Side-chain substitutions in a minibinder against ribosomal protein uL24

The site on bacterial large ribosomal subunit protein uL24 posed a problem of mixed chemistry. Its strands and loops placed small hydrophobic patches among charged side chains and exposed backbone groups, and a helical binder of 74 residues had to accommodate them all.

Target sequence: MRKNHVKKGDIVEVISGKERGKRGKVLQVLTEEKKVLVEKLNMIKRHTKPSQVNQQGGILEREGKIHISNVLPVDPKTSKPSRVNRKKLEDGSSVRVTKKSGEILDTI

Starting binder sequence: GLEEEFYRALREVAEEVRGDPIFRRLRGSYESFEEMIDILFRLFQIWLRNNPEYRRDPRRAAEEFLREIREANQ

Co-folded model of the target and the binder:
Amino acid sequence: MRKNHVKKGDIVEVISGKERGKRGKVLQVLTEEKKVLVEKLNMIKRHTKPSQVNQQGGILEREGKIHISNVLPVDPKTSKPSRVNRKKLEDGSSVRVTKKSGEILDTI
Amino acid sequence: GLEEEFYRALREVAEEVRGDPIFRRLRGSYESFEEMIDILFRLFQIWLRNNPEYRRDPRRAAEEFLREIREANQ
């Protein structure tokens, strides 16, 4: 069974589509949809209704969804997008490592 | 705190190498220099976990981190 290659908090680069080449932090992974929200990328506009807190209302922006197949984590050693492997540590836990440089992406 | 010392060190070294052709190209992946520093700092924190010997000297750590990136992108 395959696990997602990205996690909340990862720095990722978009590898295809209109945001190709741009980077940001993963705010949320929507596992069932296989989508991610990446900070400040794929921004969409929403009209908000006036409320007691915001009597003017207006247009708000938020991150739109990006399919996980369109992003890769950035390797901290090279600053390049990289696919990941899973590596089992001696304590039995599994971590993501970057494929070429072997950097561990997960908090230990 | 200690985290702030590493952020400051990274920012200082990044300013010194700002004109380097490799770092100018990397700048294009970001909306601003400030955004680039913030993202690089997240990468730097991951790098420091993988390179614990550098946790004692923020300036040296930042220099080595950015040097490795430069080498990988020549």

The structures and effects on binding came from computation, so they are presumably sensible estimates, but none was measured. Each design altered the parent sequence, meaning the best binder up to that point, and all substitutions were in the binder.

1. Changing arginine 49 to tyrosine was expected to help. From helix 3, the arginine had only grazed target Leu105, Asp106 and Thr107. The tyrosine lay against target Ile104 and Thr107, and binder Ile46 gained contact with target Leu105. The ring probably offered this loop a better packing surface than the flexible, charged chain. This design became the parent sequence.

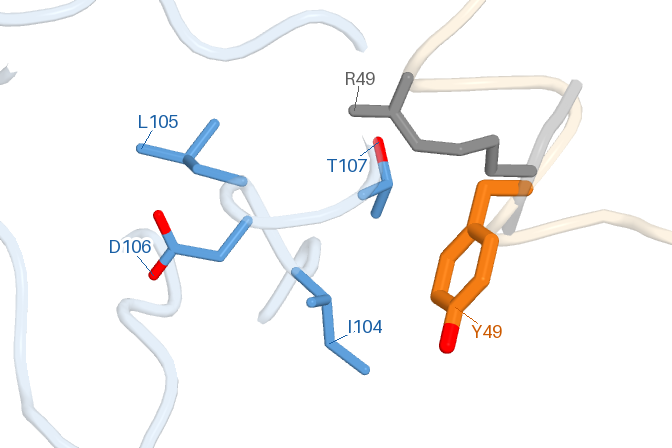
Arginine 49 (gray, old) to tyrosine (orange, new), with target Ile104, Leu105, Asp106 and Thr107 in blue. In every panel, a dashed line is a polar contact in that particular model; the description keeps to bonds found in a majority of the models.

2. Glycine 28 to tyrosine, glutamate 68 to tryptophan and isoleucine 69 to lysine were together computed to be highly unfavorable. Binder Gly28 had made no lasting contact, but on helix 4, Glu68 had formed a salt bridge with target Lys77 and Ile69 had rested on target Ser79. The variant could not be placed reliably. Added bulk and positive charge may have suited this lysine-bearing loop poorly.

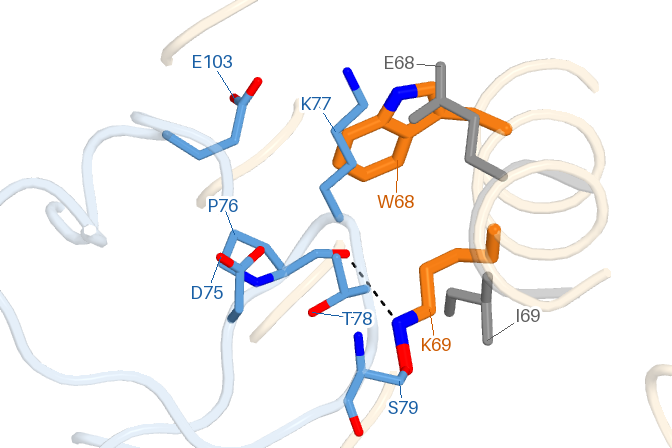
Isoleucine 69 to lysine and glutamate 68 to tryptophan, beside target Lys77, Thr78 and Ser79.

3. The combination of serine 29 to aspartate, tryptophan 47 to tyrosine and asparagine 50 to serine was expected to hurt badly. Binder Ser29 had hydrogen-bonded to the backbone of target Gly21, while binder Trp47 made only glancing contacts. Binder Asn50 had hydrogen-bonded to target Glu103 and the Ile104 backbone, which a shorter serine might not reach. No dependable complex emerged to show which substitution mattered.

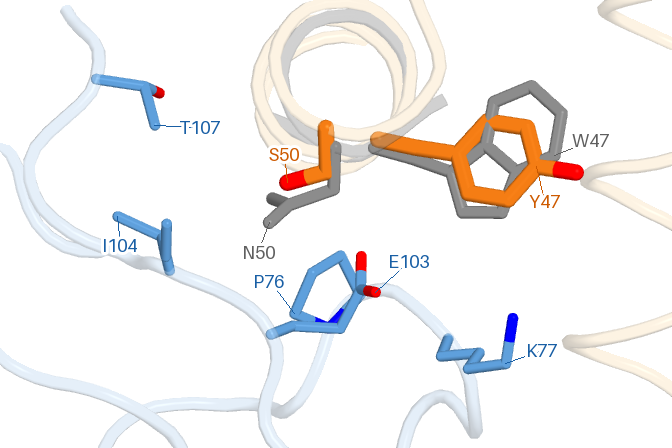
Asparagine 50 to serine and tryptophan 47 to tyrosine, overlaid on the parent's pose near target Pro76, Glu103 and Ile104.

4. Glycine 28 to serine, isoleucine 39 to phenylalanine and isoleucine 69 to glutamine were computed to be strongly unfavorable as a set. Ile39, on helix 3, had nestled against target Ile11 and Arg23, where a rigid ring may have been too large. Glutamine also put a polar group in place of the hydrocarbon touching target Ser79. The binder's placement became uncertain, leaving both explanations tentative.

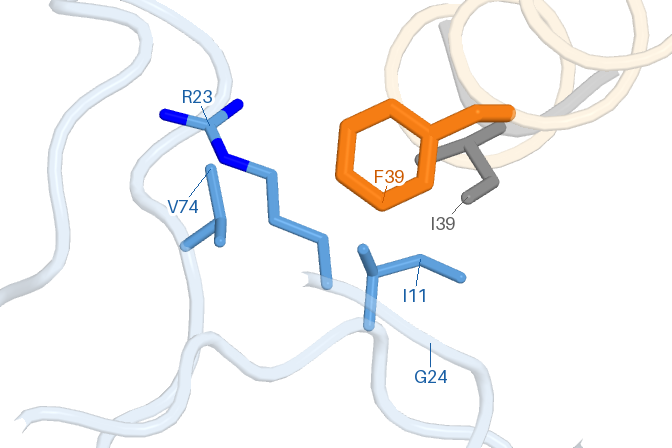
Isoleucine 39 to phenylalanine, with target Ile11, Arg23, Gly24 and Val74.

5. On its own, alanine 72 to leucine was expected to hurt greatly. This helix 4 alanine had sat against target Thr78 while its backbone hydrogen-bonded to target Lys80. With leucine, no convincing arrangement was found. The helix probably approached the loop too closely to admit a large branched side chain.

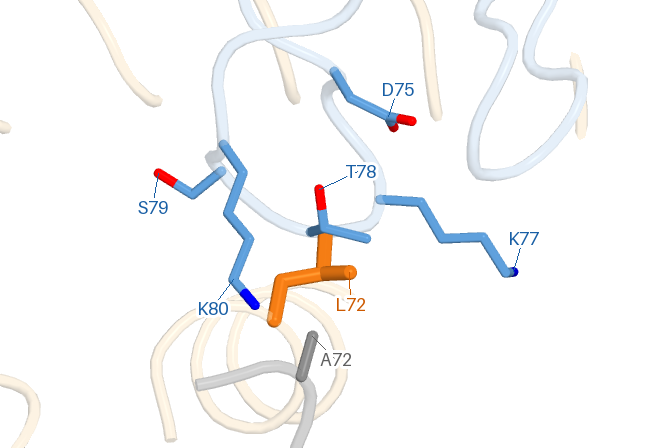
Alanine 72 to leucine, superimposed on the parent's pose beside target Thr78, Ser79 and Lys80.

6. Serine 29 to glycine, tyrosine 49 back to arginine and asparagine 51 to histidine were jointly computed to be favorable. Binder Gly29 gave up the serine's hydrogen bond to target Gly21 and its packing against target Arg23. Binder Arg49 kept contact with target Thr107 but not Ile104, and binder His51, like the asparagine, only brushed target Lys77 and Glu103. Elsewhere, binder Trp47 settled onto target Pro76, while the hydrogen bond to target Glu103 and the salt bridge to target Lys77 disappeared. Ring packing on proline may have compensated, but the contacts did not clearly explain the gain. All three substitutions were carried forward.

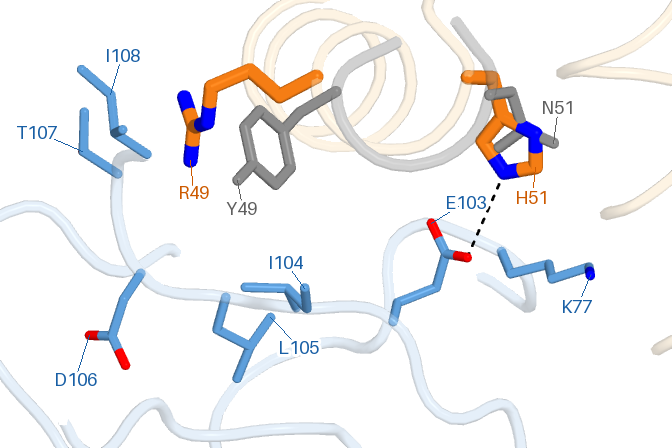
Tyrosine 49 to arginine and asparagine 51 to histidine, with target Lys77, Glu103, Ile104 and Thr107.

7. A design with tyrosine 30 to glutamate, isoleucine 39 to aspartate and asparagine 73 to tyrosine was expected to hurt binding severely. Tyr30, in a binder loop, had both lain against and hydrogen-bonded to target Arg23. Binder Ile39 had touched target Ile11, and binder Asn73 had hydrogen-bonded to the backbone of target Thr78. Disturbing all three contacts could explain why the prediction settled on no clear binding mode.

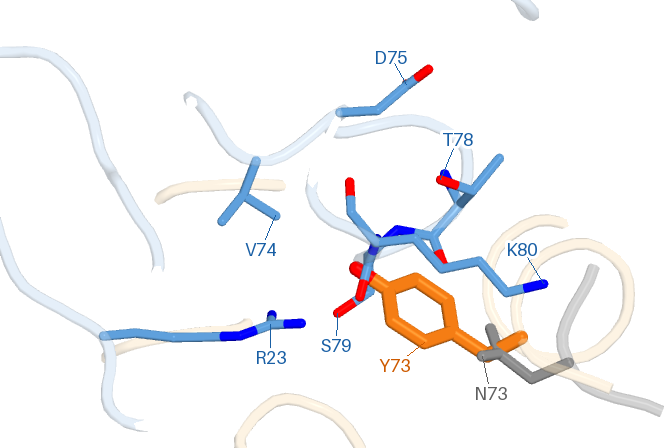
Asparagine 73 to tyrosine, laid onto the parent's pose near target Thr78, Ser79 and Lys80.

8. Substituting alanine 72 to glutamate was computed to be unfavorable. The glutamate preserved the packing against target Thr78 and the backbone hydrogen bond to target Lys80, but formed no salt bridge. Binder Trp47 gained contact with target Lys77, whereas binder Tyr30 lost its hydrogen bond to target Arg23. The longer side chain may have nudged the binder aside, though at less cost than leucine.

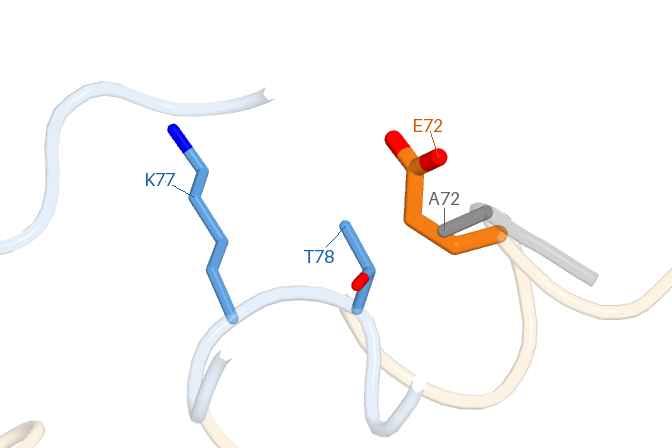
Alanine 72 to glutamate, next to target Lys77 and Thr78.

9. Together, arginine 42 to lysine, phenylalanine 65 to arginine and alanine 72 to serine were expected to hurt. Binder Lys42 still touched target Ile11, without the arginine's close approach to target Lys25, and binder Ser72 kept the alanine's contacts. Where the phenylalanine had skimmed target Pro76, binder Arg65 hydrogen-bonded to the target backbone at Pro76 and Lys77. These apparent gains did not explain the outcome, although stripping water from the new polar groups may have been costly.

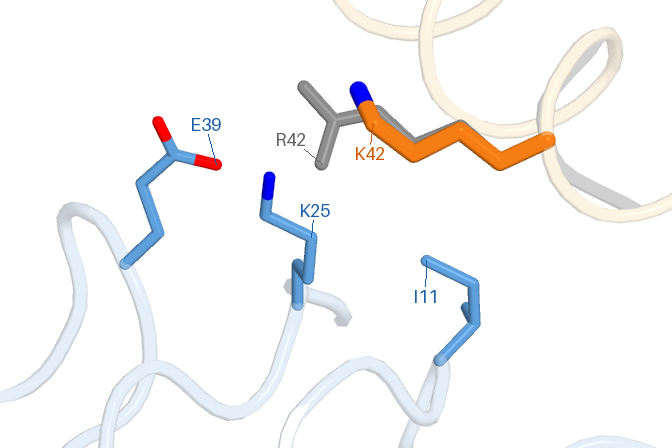
Arginine 42 to lysine, with target Ile11, Lys25 and Glu39.

10. Arginine 42 to glutamate, leucine 43 to glutamine and asparagine 50 to tryptophan were computed to be very unfavorable, with no trustworthy complex. Glutamate might have complemented target Lys25. However, binder Leu43 had covered target Ile11, Val74 and Pro76, a nonpolar patch that offers an amide little, and tryptophan could hardly have copied the asparagine's hydrogen bond to the backbone of target Ile104.

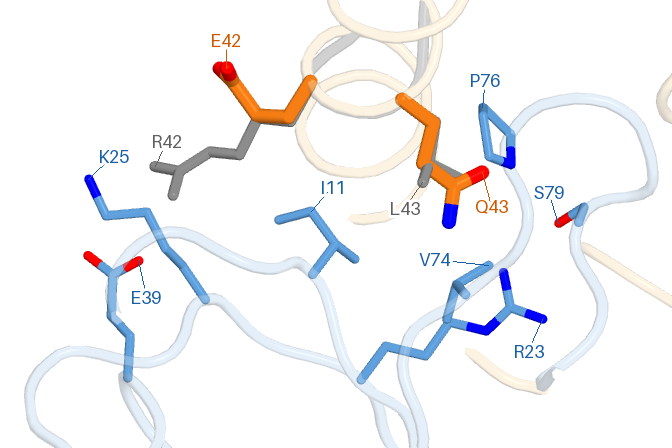
Leucine 43 to glutamine and arginine 42 to glutamate, overlaid on the parent's pose with target Ile11, Lys25, Val74 and Pro76.

11. Pairing arginine 42 to leucine with glutamate 68 to aspartate was expected to help. Leucine maintained the packing against target Ile11 and removed a positive charge from beside target Lys25. Binder Asp68 still touched target Lys77, and binder Ile69 gained a hydrogen bond to that lysine, backbone to backbone. Relief of repulsion was a plausible cause, though neither substitution was tested alone. Both entered the parent sequence.

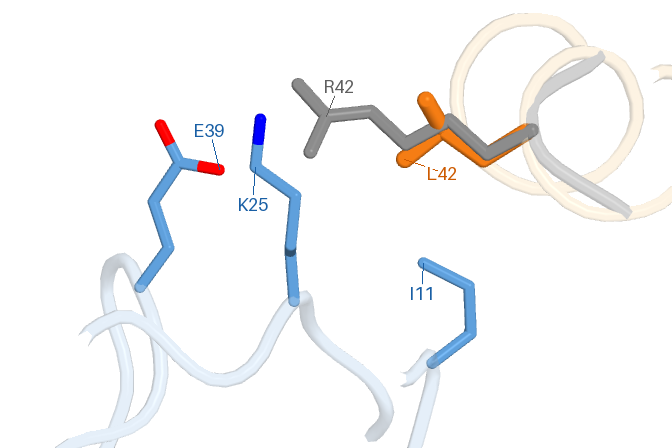
Arginine 42 to leucine, beside target Ile11, Lys25 and Glu39.

12. Isoleucine 39 to aspartate with asparagine 73 to tyrosine was computed to be deeply unfavorable. Binder Ile39 had by now only skirted target Ile11, Arg23 and Gly24, but a carboxylate there might still have been poorly solvated. Tyrosine removed the amide that bonded to the backbone of target Thr78. As in design 7, the binder had no reliable placement, even with its Tyr30 intact.

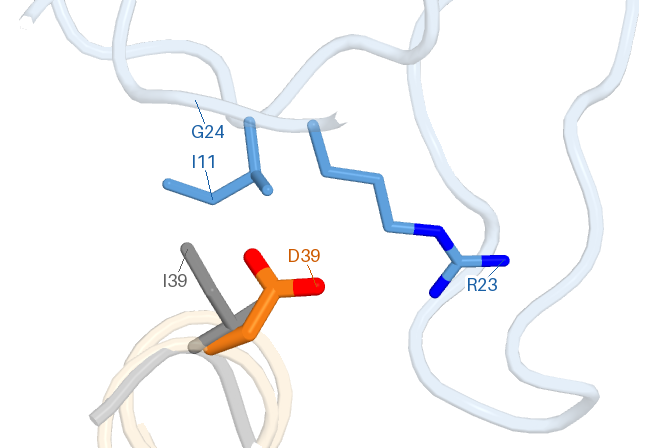
Isoleucine 39 to aspartate, set on the parent's pose near target Ile11, Arg23 and Gly24.

13. Leucine 42 to valine and asparagine 50 to arginine were expected to hurt considerably, and the predicted complex was doubtful. The shorter valine may have fallen short of target Ile11. Arginine could in principle have paired with target Glu103, but it was probably too long to reproduce the asparagine's fit against the backbone of target Ile104.

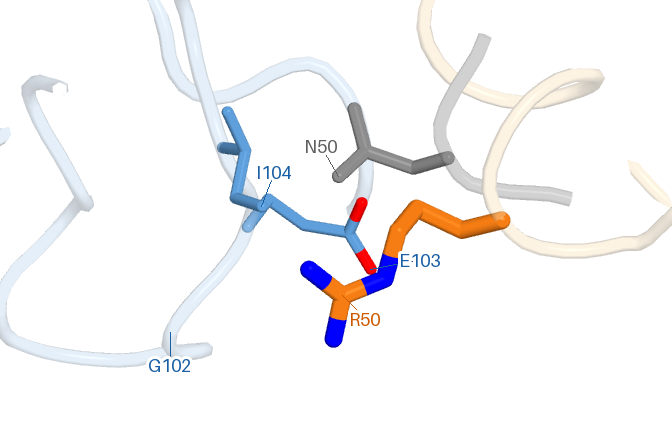
Asparagine 50 to arginine, with target Gly102, Glu103 and Ile104.

14. With tyrosine 30 to glutamine and asparagine 50 to tryptophan, the computed effect was sharply unfavorable. Glutamine could still hydrogen-bond, but lacked the ring that had lain against target Arg23. Tryptophan put a bulky group where a compact amide had met target Glu103 and Ile104. Either could account for the absence of a well-defined complex.

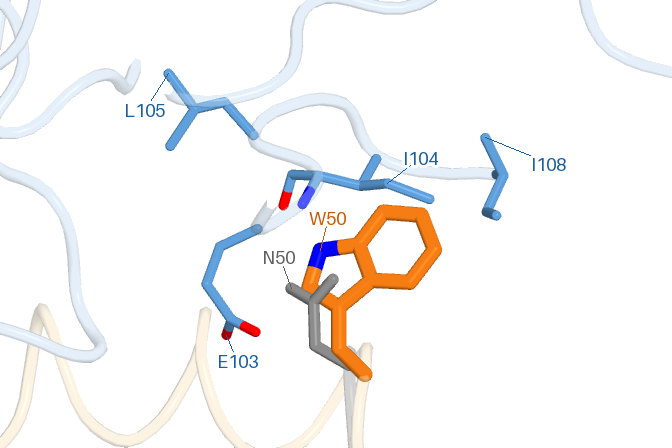
Asparagine 50 to tryptophan, superimposed on the parent's pose by target Glu103, Ile104 and Leu105.

15. The single substitution of leucine 43 to tyrosine was expected to hurt a great deal. The leucine had fitted against target Ile11, Val74 and Pro76, and without it no credible docking was predicted. This patch apparently suited a branched aliphatic group much better than a longer, flat ring tipped with a hydroxyl.

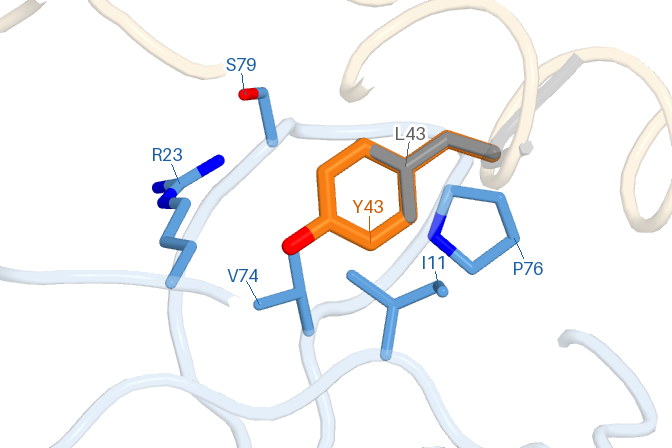
Leucine 43 to tyrosine, laid onto the parent's pose among target Ile11, Val74 and Pro76.

16. Isoleucine 39 to glutamate plus asparagine 50 to glutamate was computed to be highly unfavorable, leaving the binder's position unresolved. In the parent's arrangement, one new carboxylate would have sat near the hydrophobic target Ile11. The other would have faced target Glu103, probably adding repulsion while removing the amide's ability to donate a hydrogen bond.

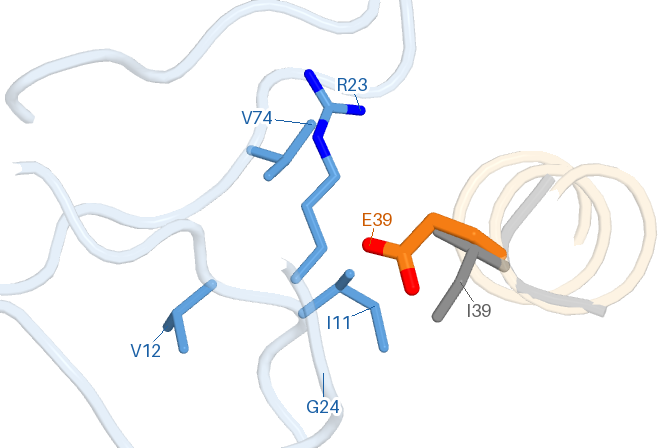
Isoleucine 39 to glutamate, overlaid on the parent's pose with target Ile11, Arg23 and Val74.

17. Isoleucine 39 to leucine, leucine 42 back to arginine and histidine 51 back to asparagine were expected to hurt heavily. Binder Leu39 made fuller contact with target Ile11 and Gly24, and binder Asn51 stayed marginal. Hydrogen bonds appeared from binder Gly29 and Asn50 to target Arg23 and Glu103, respectively. However, binder Arg42 again brought positive charge close to target Lys25, and binder Ile69 lost its backbone bond to target Lys77. This mirrored design 11 and suggested repulsion, though the contacts did not explain the size of the drop.

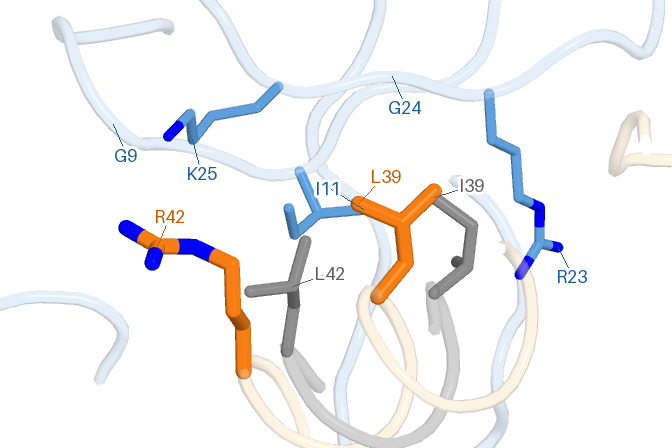
Isoleucine 39 to leucine and leucine 42 to arginine, with target Ile11, Gly24 and Lys25.

Design 11 was the best overall, with a confidently modelled interface and a far more favorable prediction than the start. It carried serine 29 to glycine, arginine 42 to leucine, asparagine 51 to histidine and glutamate 68 to aspartate.

Final binder sequence: GLEEEFYRALREVAEEVRGDPIFRRLRGGYESFEEMIDILFLLFQIWLRNHPEYRRDPRRAAEEFLRDIREANQ

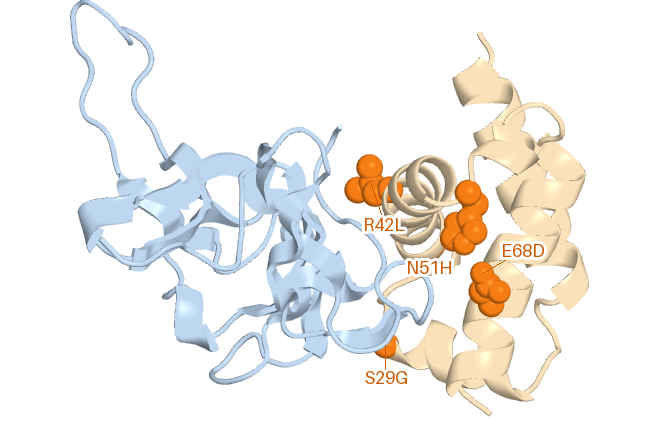
The final complex, with the target pale blue, the binder pale orange and side chains differing from the start as orange spheres.

The predictions favored a hydrophobic face on binder helix 3, with Leu42, Leu43, Ile46 and Trp47 covering target Ile11, Val74, Pro76 and Leu105. Leucine was strongly preferred to tyrosine at binder position 43. On helix 4, they favored a small alanine at 72, with Asp68 and Ile69 lying along the target loop around Lys77. At binder position 49, tyrosine was favorable when tested alone, although the best design used arginine to hydrogen-bond to the backbone of target Leu105.

Around that core, the favored designs kept neutral hydrogen-bonding groups: binder Tyr30 against target Arg23, and binder Asn50 and Asn73 against the target backbone at Ile104 and Thr78. Every design replacing one of these or binder Ile39 was computed to be much less favorable, though always alongside other substitutions. The predictions argued against bulk at binder position 72 and, less directly, against positive charge at 42, acidic groups at 39 and polar groups at 43.